Mutating a minibinder against a RelE/StbE family toxin

The target was an addiction module RelE/StbE family toxin from the Rhizobium/Agrobacterium group.

Target sequence: MKIIWTPLGSRDRDDVYDFIEAENPSAAITMDASVEKQLLHLALHPKLGRPGRVAGTRELVIHPRYMIIYDIEADHIRILRLLHTARQWPPRKS

Starting binder: SREEDLQEIRVQGAYWAFRRLIRRKYAGEISEAEYRELFALMARLYAGVDYPEFLRAVDAIPPDLDDPEFDREFRRLLREALRDA

Predicted complex (target, then binder):
């Protein structure tokens, strides 16, 4: 199954990488490589994540501090978000 | 195919990561020694390739990151590296 990053998901990936890289460039690389490995598993097993808090989405913890929000289309998976596990999801409206 | 889908995930992931590192080098944000060290780590983790030969191939591409030719050539090198790994 193909993996497609949405614009918001791609921005989340950039932000996480930038945050870690500021402290330790090698750690950012290692973290991002581990995300890729989890995406390979997800492509083989699209229902690996649990049903998400937002209807129509699924959630997979890919690292102790990070999870993805994704959905399953007919022939591909869309990575909607990459979030820190402590971050509130879905966001609170004010 | 399944194999093509997995290879595409690896190429896209590696391309994204290497492009960021190369941009930092040409922006003057990291030293040559740090660049080589991080490049070697990325090459091992994303592509499973020997660092010196792959680095020489990448360094031969004209370093205009806004030129579509850079993207095309780099993706070609990644696909070759992943096929041979």
């Amino acid at each position: 199954m193909k993996i497609i990053w949405t614009p918001l998901g791609s921005r989340d990936r950039d932000d996480v990488y930038d945050f870690i890289e500021a402290e330790n460039p090698s750690a950012a690389i290692t973290m991002d490589a581990s995300v890729e490995k989890q995406l390979l598993h997800l492509a083989l097993h699209p229902k690996l994540g649990r049903p998400g808090r937002v209807a129509g989405t699924r959630e997979l913890v890919i690292h102790p501090r990070y999870m993805i929000i994704y959905d399953i289309e007919a022939d591909h998976i869309r990575i909607l978000r990459l979030l820190h596990t402590a971050r509130q999801w879905p966001p609170r409206k004010s | 195919s399944r194999e093509e889908d997995l290879q595409e995930i690896r190429v896209q992931g590696a391309y994204w990561a290497f492009r960021r590192l190369i941009r930092r080098k040409y922006a003057g944000e990291i030293s040559e020694a740090e660049y080589r060290e991080l490049f070697a780590l990325m090459a091992r983790l994303y592509a499973g390739v020997d660092y010196p030969e792959f680095l020489r191939a990448v360094d031969a591409i004209p370093p205009d990151l806004d030129d579509p030719e850079f993207d095309r050539e780099f993706r070609r090198l990644l696909r070759e590296a992943l096929r041979d790994a």

The structures were modeled rather than measured, so read every binding effect as a prediction.

The first mutant was p.Leu6Phe, in the binder's first helix, where leucine packed against target Leu40 and Leu44. Predicted affinity fell relative to the parent, the best design so far. Phenylalanine reached the same residues, so its ring may simply have fitted that nonpolar patch less well.

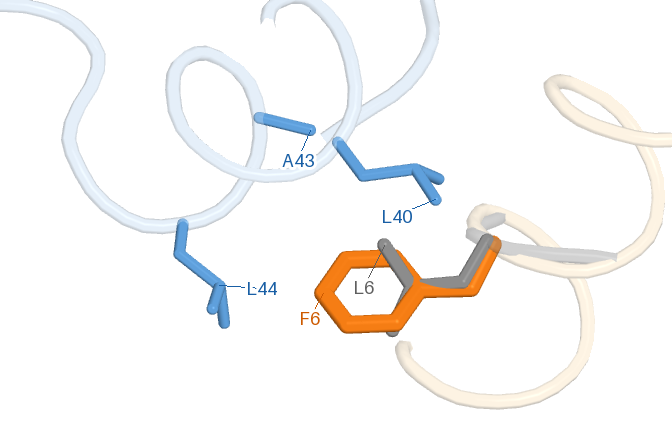
p.Leu6Phe near target Leu40, Ala43 and Leu44, with the old side chain gray, the new one orange and target residues blue. The close-ups each come from a single predicted structure, whose polar contacts are dashed; the description keeps to bonds found in a majority of the models.

Further along that helix, p.Trp16Phe replaced a tryptophan that lay against target Arg13, Asp14, Tyr17 and Asp32 and hydrogen-bonded to Asp14. This mutant seemed, in the model, to bind about as strongly as the parent. Phenylalanine kept the packing without the hydrogen bond, suggesting that the bond was dispensable. The parent stayed.

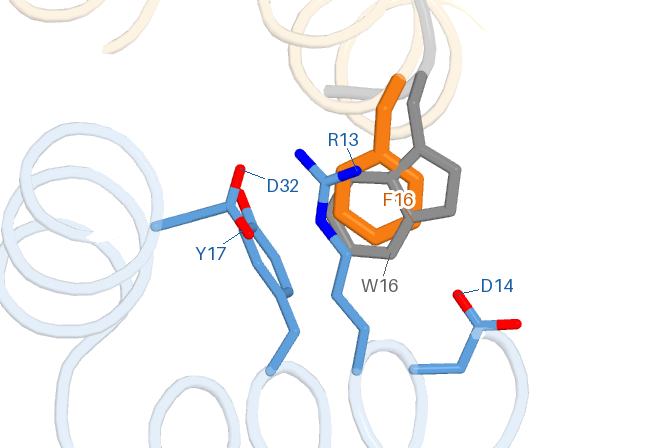
p.Trp16Phe with target Arg13, Asp14, Tyr17 and Asp32.

Next came p.Asp5Gln + p.Met42Ser. Binder Asp5 touched target Met1, hydrogen-bonded to its backbone and formed a salt bridge with Lys2, while Met42, in the second helix, covered target Ile29. The computed verdict was strongly unfavorable. Glutamine kept the Met1 contacts but lost the salt bridge, and serine hardly reached Ile29. Either loss could have been responsible.

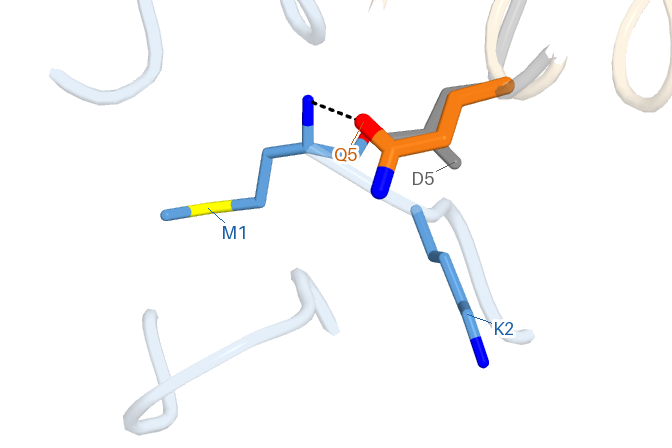
p.Asp5Gln with target Met1 and Lys2.

p.Arg20Ala removed a first-helix arginine that paired with target Asp14 and Asp18 and rested on Tyr17. Applied to the parent, it heavily disfavored predicted binding. The complex could no longer be modeled reliably, which suggested that a long, positive side chain anchored the binder at this acidic patch.

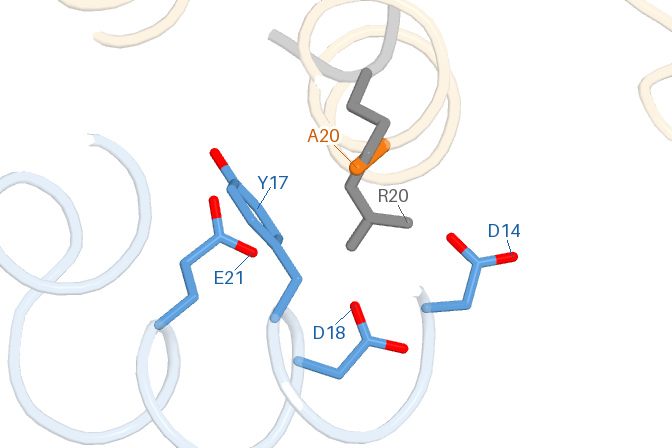
p.Arg20Ala with target Asp14, Tyr17, Asp18 and Glu21.

p.Gln12Glu + p.Arg20Ile changed the same arginine along with a glutamine that grazed target Ile3. Taking on both brought a large expected loss of binding. The binder's placement was again uncertain. Isoleucine cannot form salt bridges any more than alanine can, though Glu12 may also have contributed.

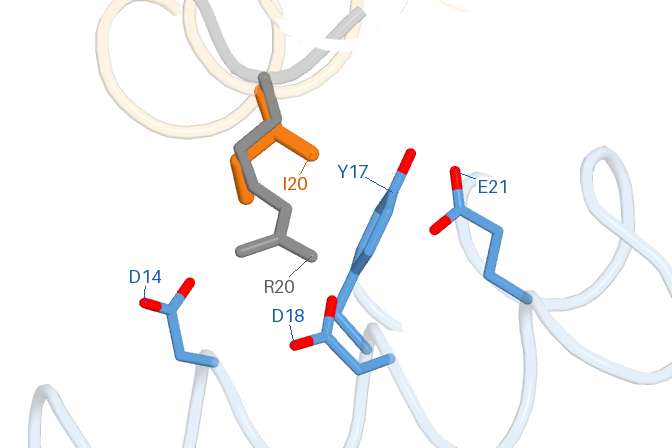
p.Arg20Ile with target Asp14, Tyr17, Asp18 and Glu21.

p.Leu6Phe + p.Ala17Gly combined the swap beside target Leu40 and Leu44 with one at an alanine just touching target Asp32. Predicted affinity was diminished. Phe6 kept both partners, Gly17 had no stable contact, and binder Tyr46 lost its hydrogen bond to the target's Ala33 backbone. Glycine can loosen a helix, but Phe6 had already been unfavorable alone.

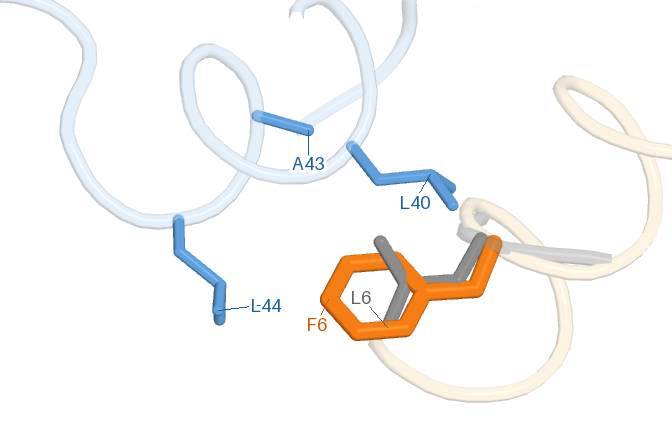
p.Leu6Phe with target Leu40, Ala43 and Leu44.

p.Asp5Glu + p.Glu8Lys altered the aspartate that held target Met1 and Lys2, plus a nearby glutamate with no lasting contact. The modeled mutant appeared to bind far less strongly. Glu5 kept the charge but lost the salt bridge, and Lys8 found no partner. Binder Trp16 also left target Arg13 and Asp14, while Arg20 approached Arg13 and paired with Asp32. Poorer geometry or repulsion near target Lys2 could explain the drop.

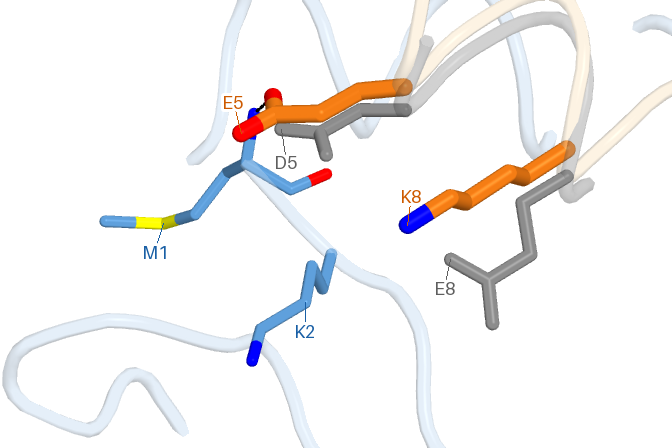
p.Asp5Glu + p.Glu8Lys with target Met1 and Lys2.

p.Ala47Ile changed a loop residue after the second helix that had no consistent target contact. The predicted effect on binding was favorable, and this mutant became the parent. Isoleucine made no consistent contact either, so the interface did not explain the gain. It may have steadied the binder's own loop.

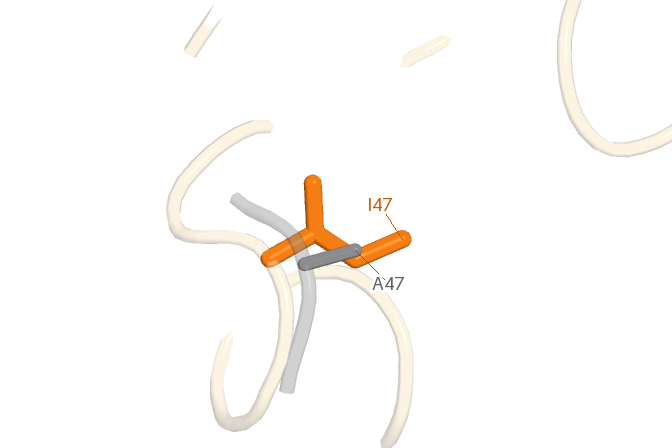
p.Ala47Ile, with no target residue close enough to draw.

p.Arg10Tyr replaced a first-helix arginine that leaned on target Leu40. In the new parent, it strongly disfavored modeled binding. Tyrosine still touched Leu40, but binder Leu6 no longer did, so the rigid ring may have disturbed packing that the flexible arginine allowed.

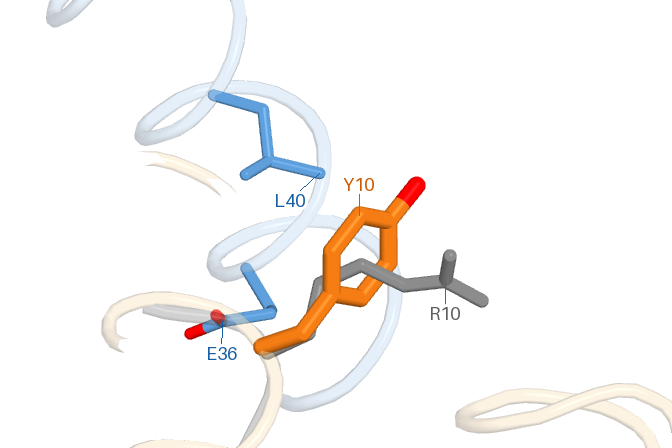
p.Arg10Tyr with target Glu36 and Leu40.

p.Trp16Arg + p.Leu45Ile changed the tryptophan over target Arg13, Asp14, Tyr17 and Asp32, and a second-helix leucine on target Thr30 and Ala33. The expected result was a loss of binding. Arg16 hydrogen-bonded to target Ser10 and paired with Asp14, but sat near the like-charged Arg13, while Ile45 only skimmed the surface. Repulsion or looser packing probably outweighed the new contacts, including those gained by binder Asp5, Ile9 and Arg10.

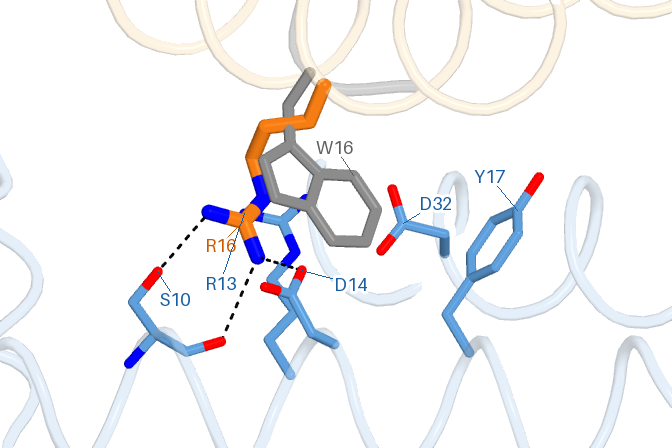
p.Trp16Arg with target Ser10, Arg13, Asp14, Tyr17 and Asp32.

p.Ala14Met + p.Met42Phe replaced an alanine brushing target Glu36 and the methionine on target Ile29. Computed affinity dropped sharply. Met14 still only brushed Glu36, and Phe42 made little contact with Ile29, although binder Asp5 gained packing on target Lys2. The ring may have fitted poorly, but its effect was not isolated.

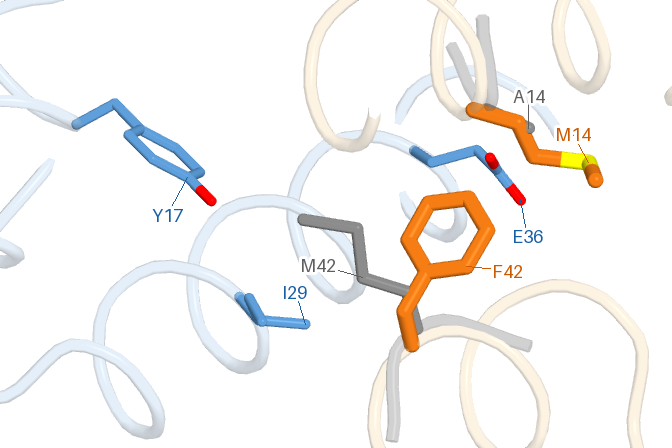
p.Ala14Met + p.Met42Phe with target Tyr17, Ile29 and Glu36.

p.Met42Ile + p.Ala43Gln changed that methionine and its neighbor, which had no regular target contact. The mutant seemed to bind more strongly in the model, and both mutations joined Ile47 in the parent. Ile42 stayed on target Ile29, while Gln43 remained uninvolved. Target Lys2 gained packing and a backbone hydrogen bond from binder Asp5, plus a salt bridge from Glu8, whereas Trp16 left target Arg13 and Asp14. The binder may have settled differently, but neither mutation could be credited alone.

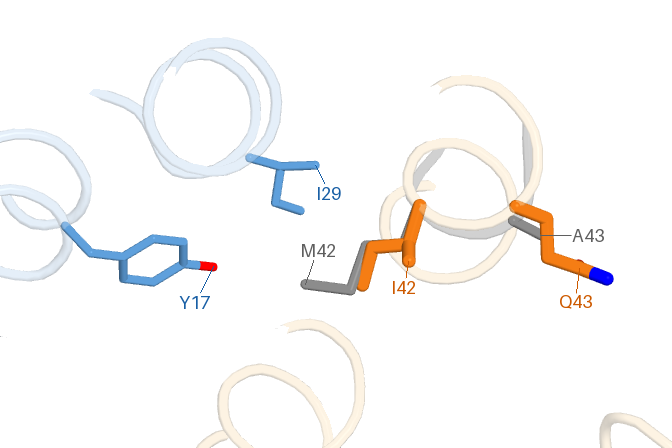
p.Met42Ile + p.Ala43Gln with target Tyr17 and Ile29.

p.Leu38Ile altered a second-helix leucine nestled against target Pro25, Ser26 and Ile29. The computed call was strongly unfavorable. Isoleucine touched the same residues, leaving the drop unexplained by contacts. Branching closer to the backbone may have spoiled the fit.

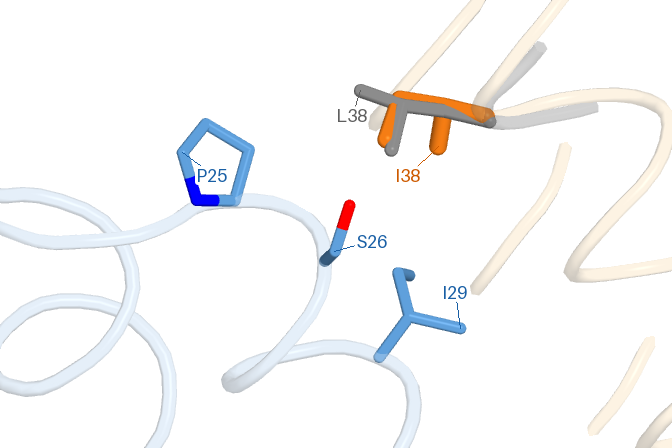
p.Leu38Ile with target Pro25, Ser26 and Ile29.

p.Asp5Gly + p.Leu6Ile changed the binder's contacts with target Met1 and Lys2 and with Leu40 and Leu44, respectively. The pair disfavored predicted binding. Ile6 kept its partners, but Gly5 scarcely touched Lys2, and binder Tyr46 lost packing on target Asp32. Losing the aspartate's polar bonds was a plausible cause.

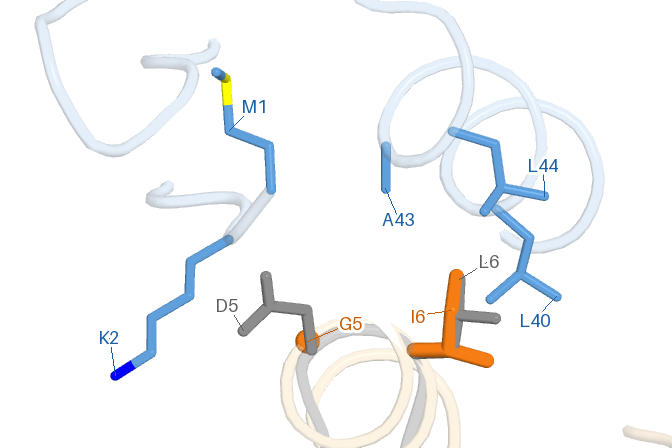
p.Asp5Gly + p.Leu6Ile with target Met1, Lys2, Leu40, Ala43 and Leu44.

Then came p.Arg20Lys + p.Leu41Ser. In this parent, binder Arg20 paired with target Asp14 and Asp32, rested on Tyr17 and lay near Arg13, while Leu41 covered target Ser26 and Ile29. Essentially no change in binding was predicted, so the parent stayed. Lysine paired with Asp14 and Asp18 and kept Tyr17, and serine barely reached Ile29. Binder Trp16 regained packing while Asp5, Glu8 and Ile9 lost contacts. Positive charge at position 20 apparently sufficed, though gains and losses may have canceled.

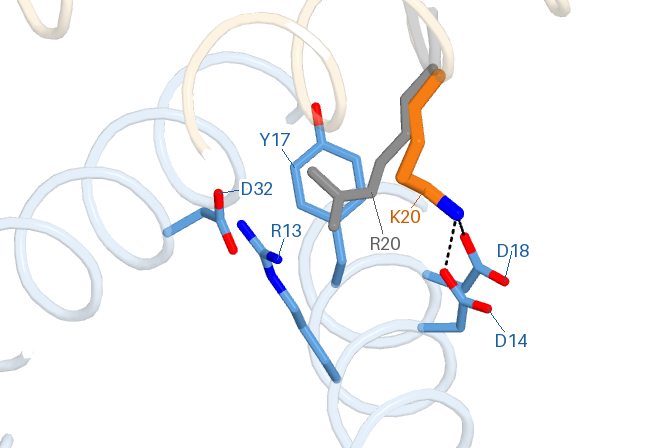
p.Arg20Lys with target Arg13, Asp14, Tyr17, Asp18 and Asp32.

p.Leu6Phe + p.Leu38Pro replaced the leucine on target Leu40 and Leu44 and the one on Pro25, Ser26 and Ile29. Predicted affinity was greatly diminished. Phe6 kept its contacts, Pro38 only grazed its partners, and binder Asp5 and Tyr46 lost interactions. Proline probably distorted the second helix, adding to the cost of Phe6.

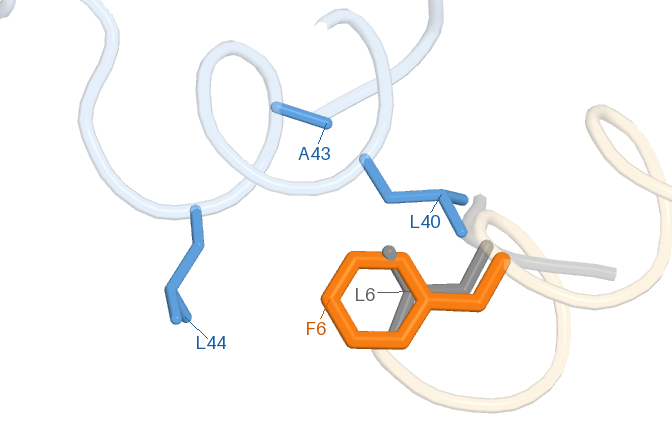
p.Leu6Phe with target Leu40, Ala43 and Leu44.

p.Asp5Gln + p.Leu45Phe changed the aspartate on target Met1 and Lys2 and the leucine on Thr30 and Ala33. The model suggested much weaker binding. Phe45 kept its partners, but binder Gln5 and Glu8 both lost target Lys2, and Leu38 lost Ser26. This again hinted that the Lys2 pairing mattered, although the bulkier ring could have shared the blame.

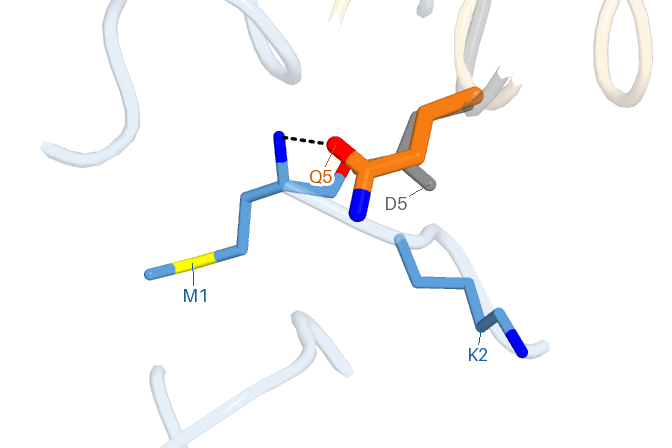
p.Asp5Gln with target Met1 and Lys2.

p.Leu6Asn + p.Arg24Phe replaced the leucine on target Leu40 and Leu44 and a first-helix arginine salt-bridged to target Glu21. The predicted effect was very unfavorable. Asn6 lost Leu44, and Phe24 touched Glu21 without pairing. Binder Asp5, Glu8 and Ile9 also lost contacts, while Trp16 picked up target Trp5. Both mutations looked mismatched, one polar on a greasy patch and the other nonpolar against a charge.

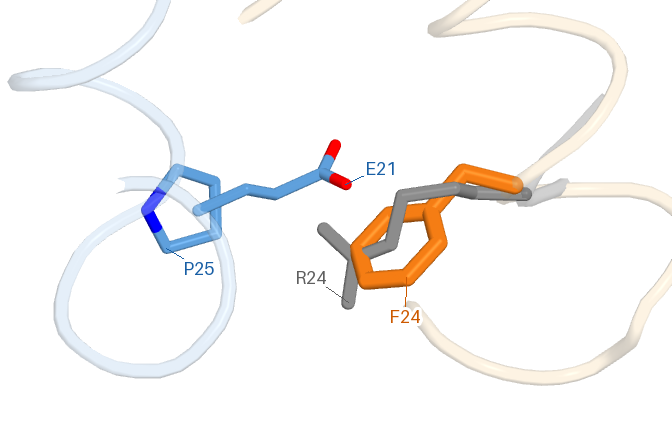
p.Arg24Phe with target Glu21 and Pro25.

p.Glu34Gln neutralized a glutamate at the edge of the interface that just reached target Pro25. It was binding-neutral in the model and was not kept. Glutamine made the same faint contact, and binder Tyr46 lost packing on target Asp32. Charge here probably mattered little.

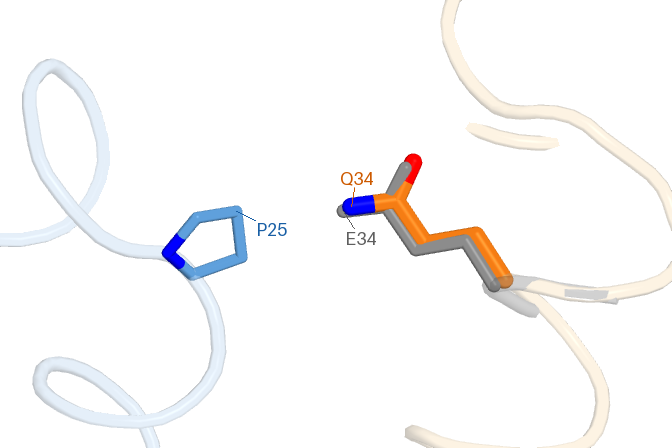
p.Glu34Gln with target Pro25.

The best design overall was p.Met42Ile + p.Ala43Gln + p.Ala47Ile, which had a confidently modeled interface and was predicted to bind better than the start.

Final binder: SREEDLQEIRVQGAYWAFRRLIRRKYAGEISEAEYRELFALIQRLYIGVDYPEFLRAVDAIPPDLDDPEFDREFRRLLREALRDA

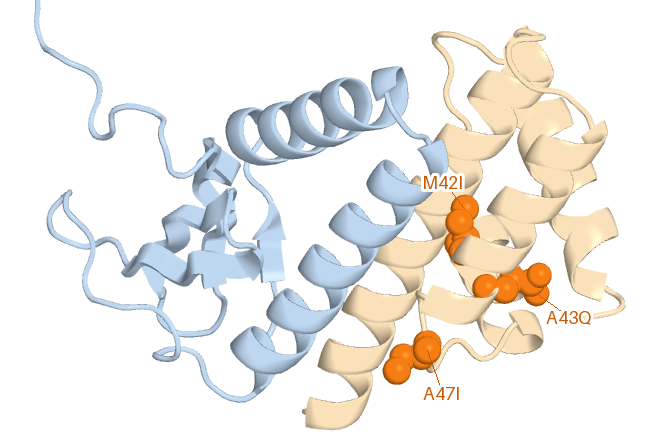
The final complex, with the target pale blue, the binder pale orange and side chains that differ from the start as orange spheres.

Overall, the predictions favored a binder that matched the target's charges and laid aliphatic side chains on its nonpolar patches. Binder position 20 needed arginine or lysine facing target Asp14 and its acidic neighbors. Asp5 and Glu8 paired with target Lys2, and Arg24 with Glu21, although those positions were only mutated in combinations. Around target Leu40 and Leu44, the favored residues were Leu6 and Arg10, with Ile9 alongside. Along the stretch from target Pro25 to Ala33, they were Leu38, Ile42 and Leu45, with Tyr46 hydrogen-bonding to Asp32 and Ala33. Ile47 helped without a steady contact, and positions 16, 34 and 41 allowed some variation.

The predictions argued against an uncharged residue at binder position 20, aromatic rings at 6 or 10, and isoleucine or proline at 38. Keeping the same contacts was not always enough, so side-chain shape seemed to matter as well as chemistry.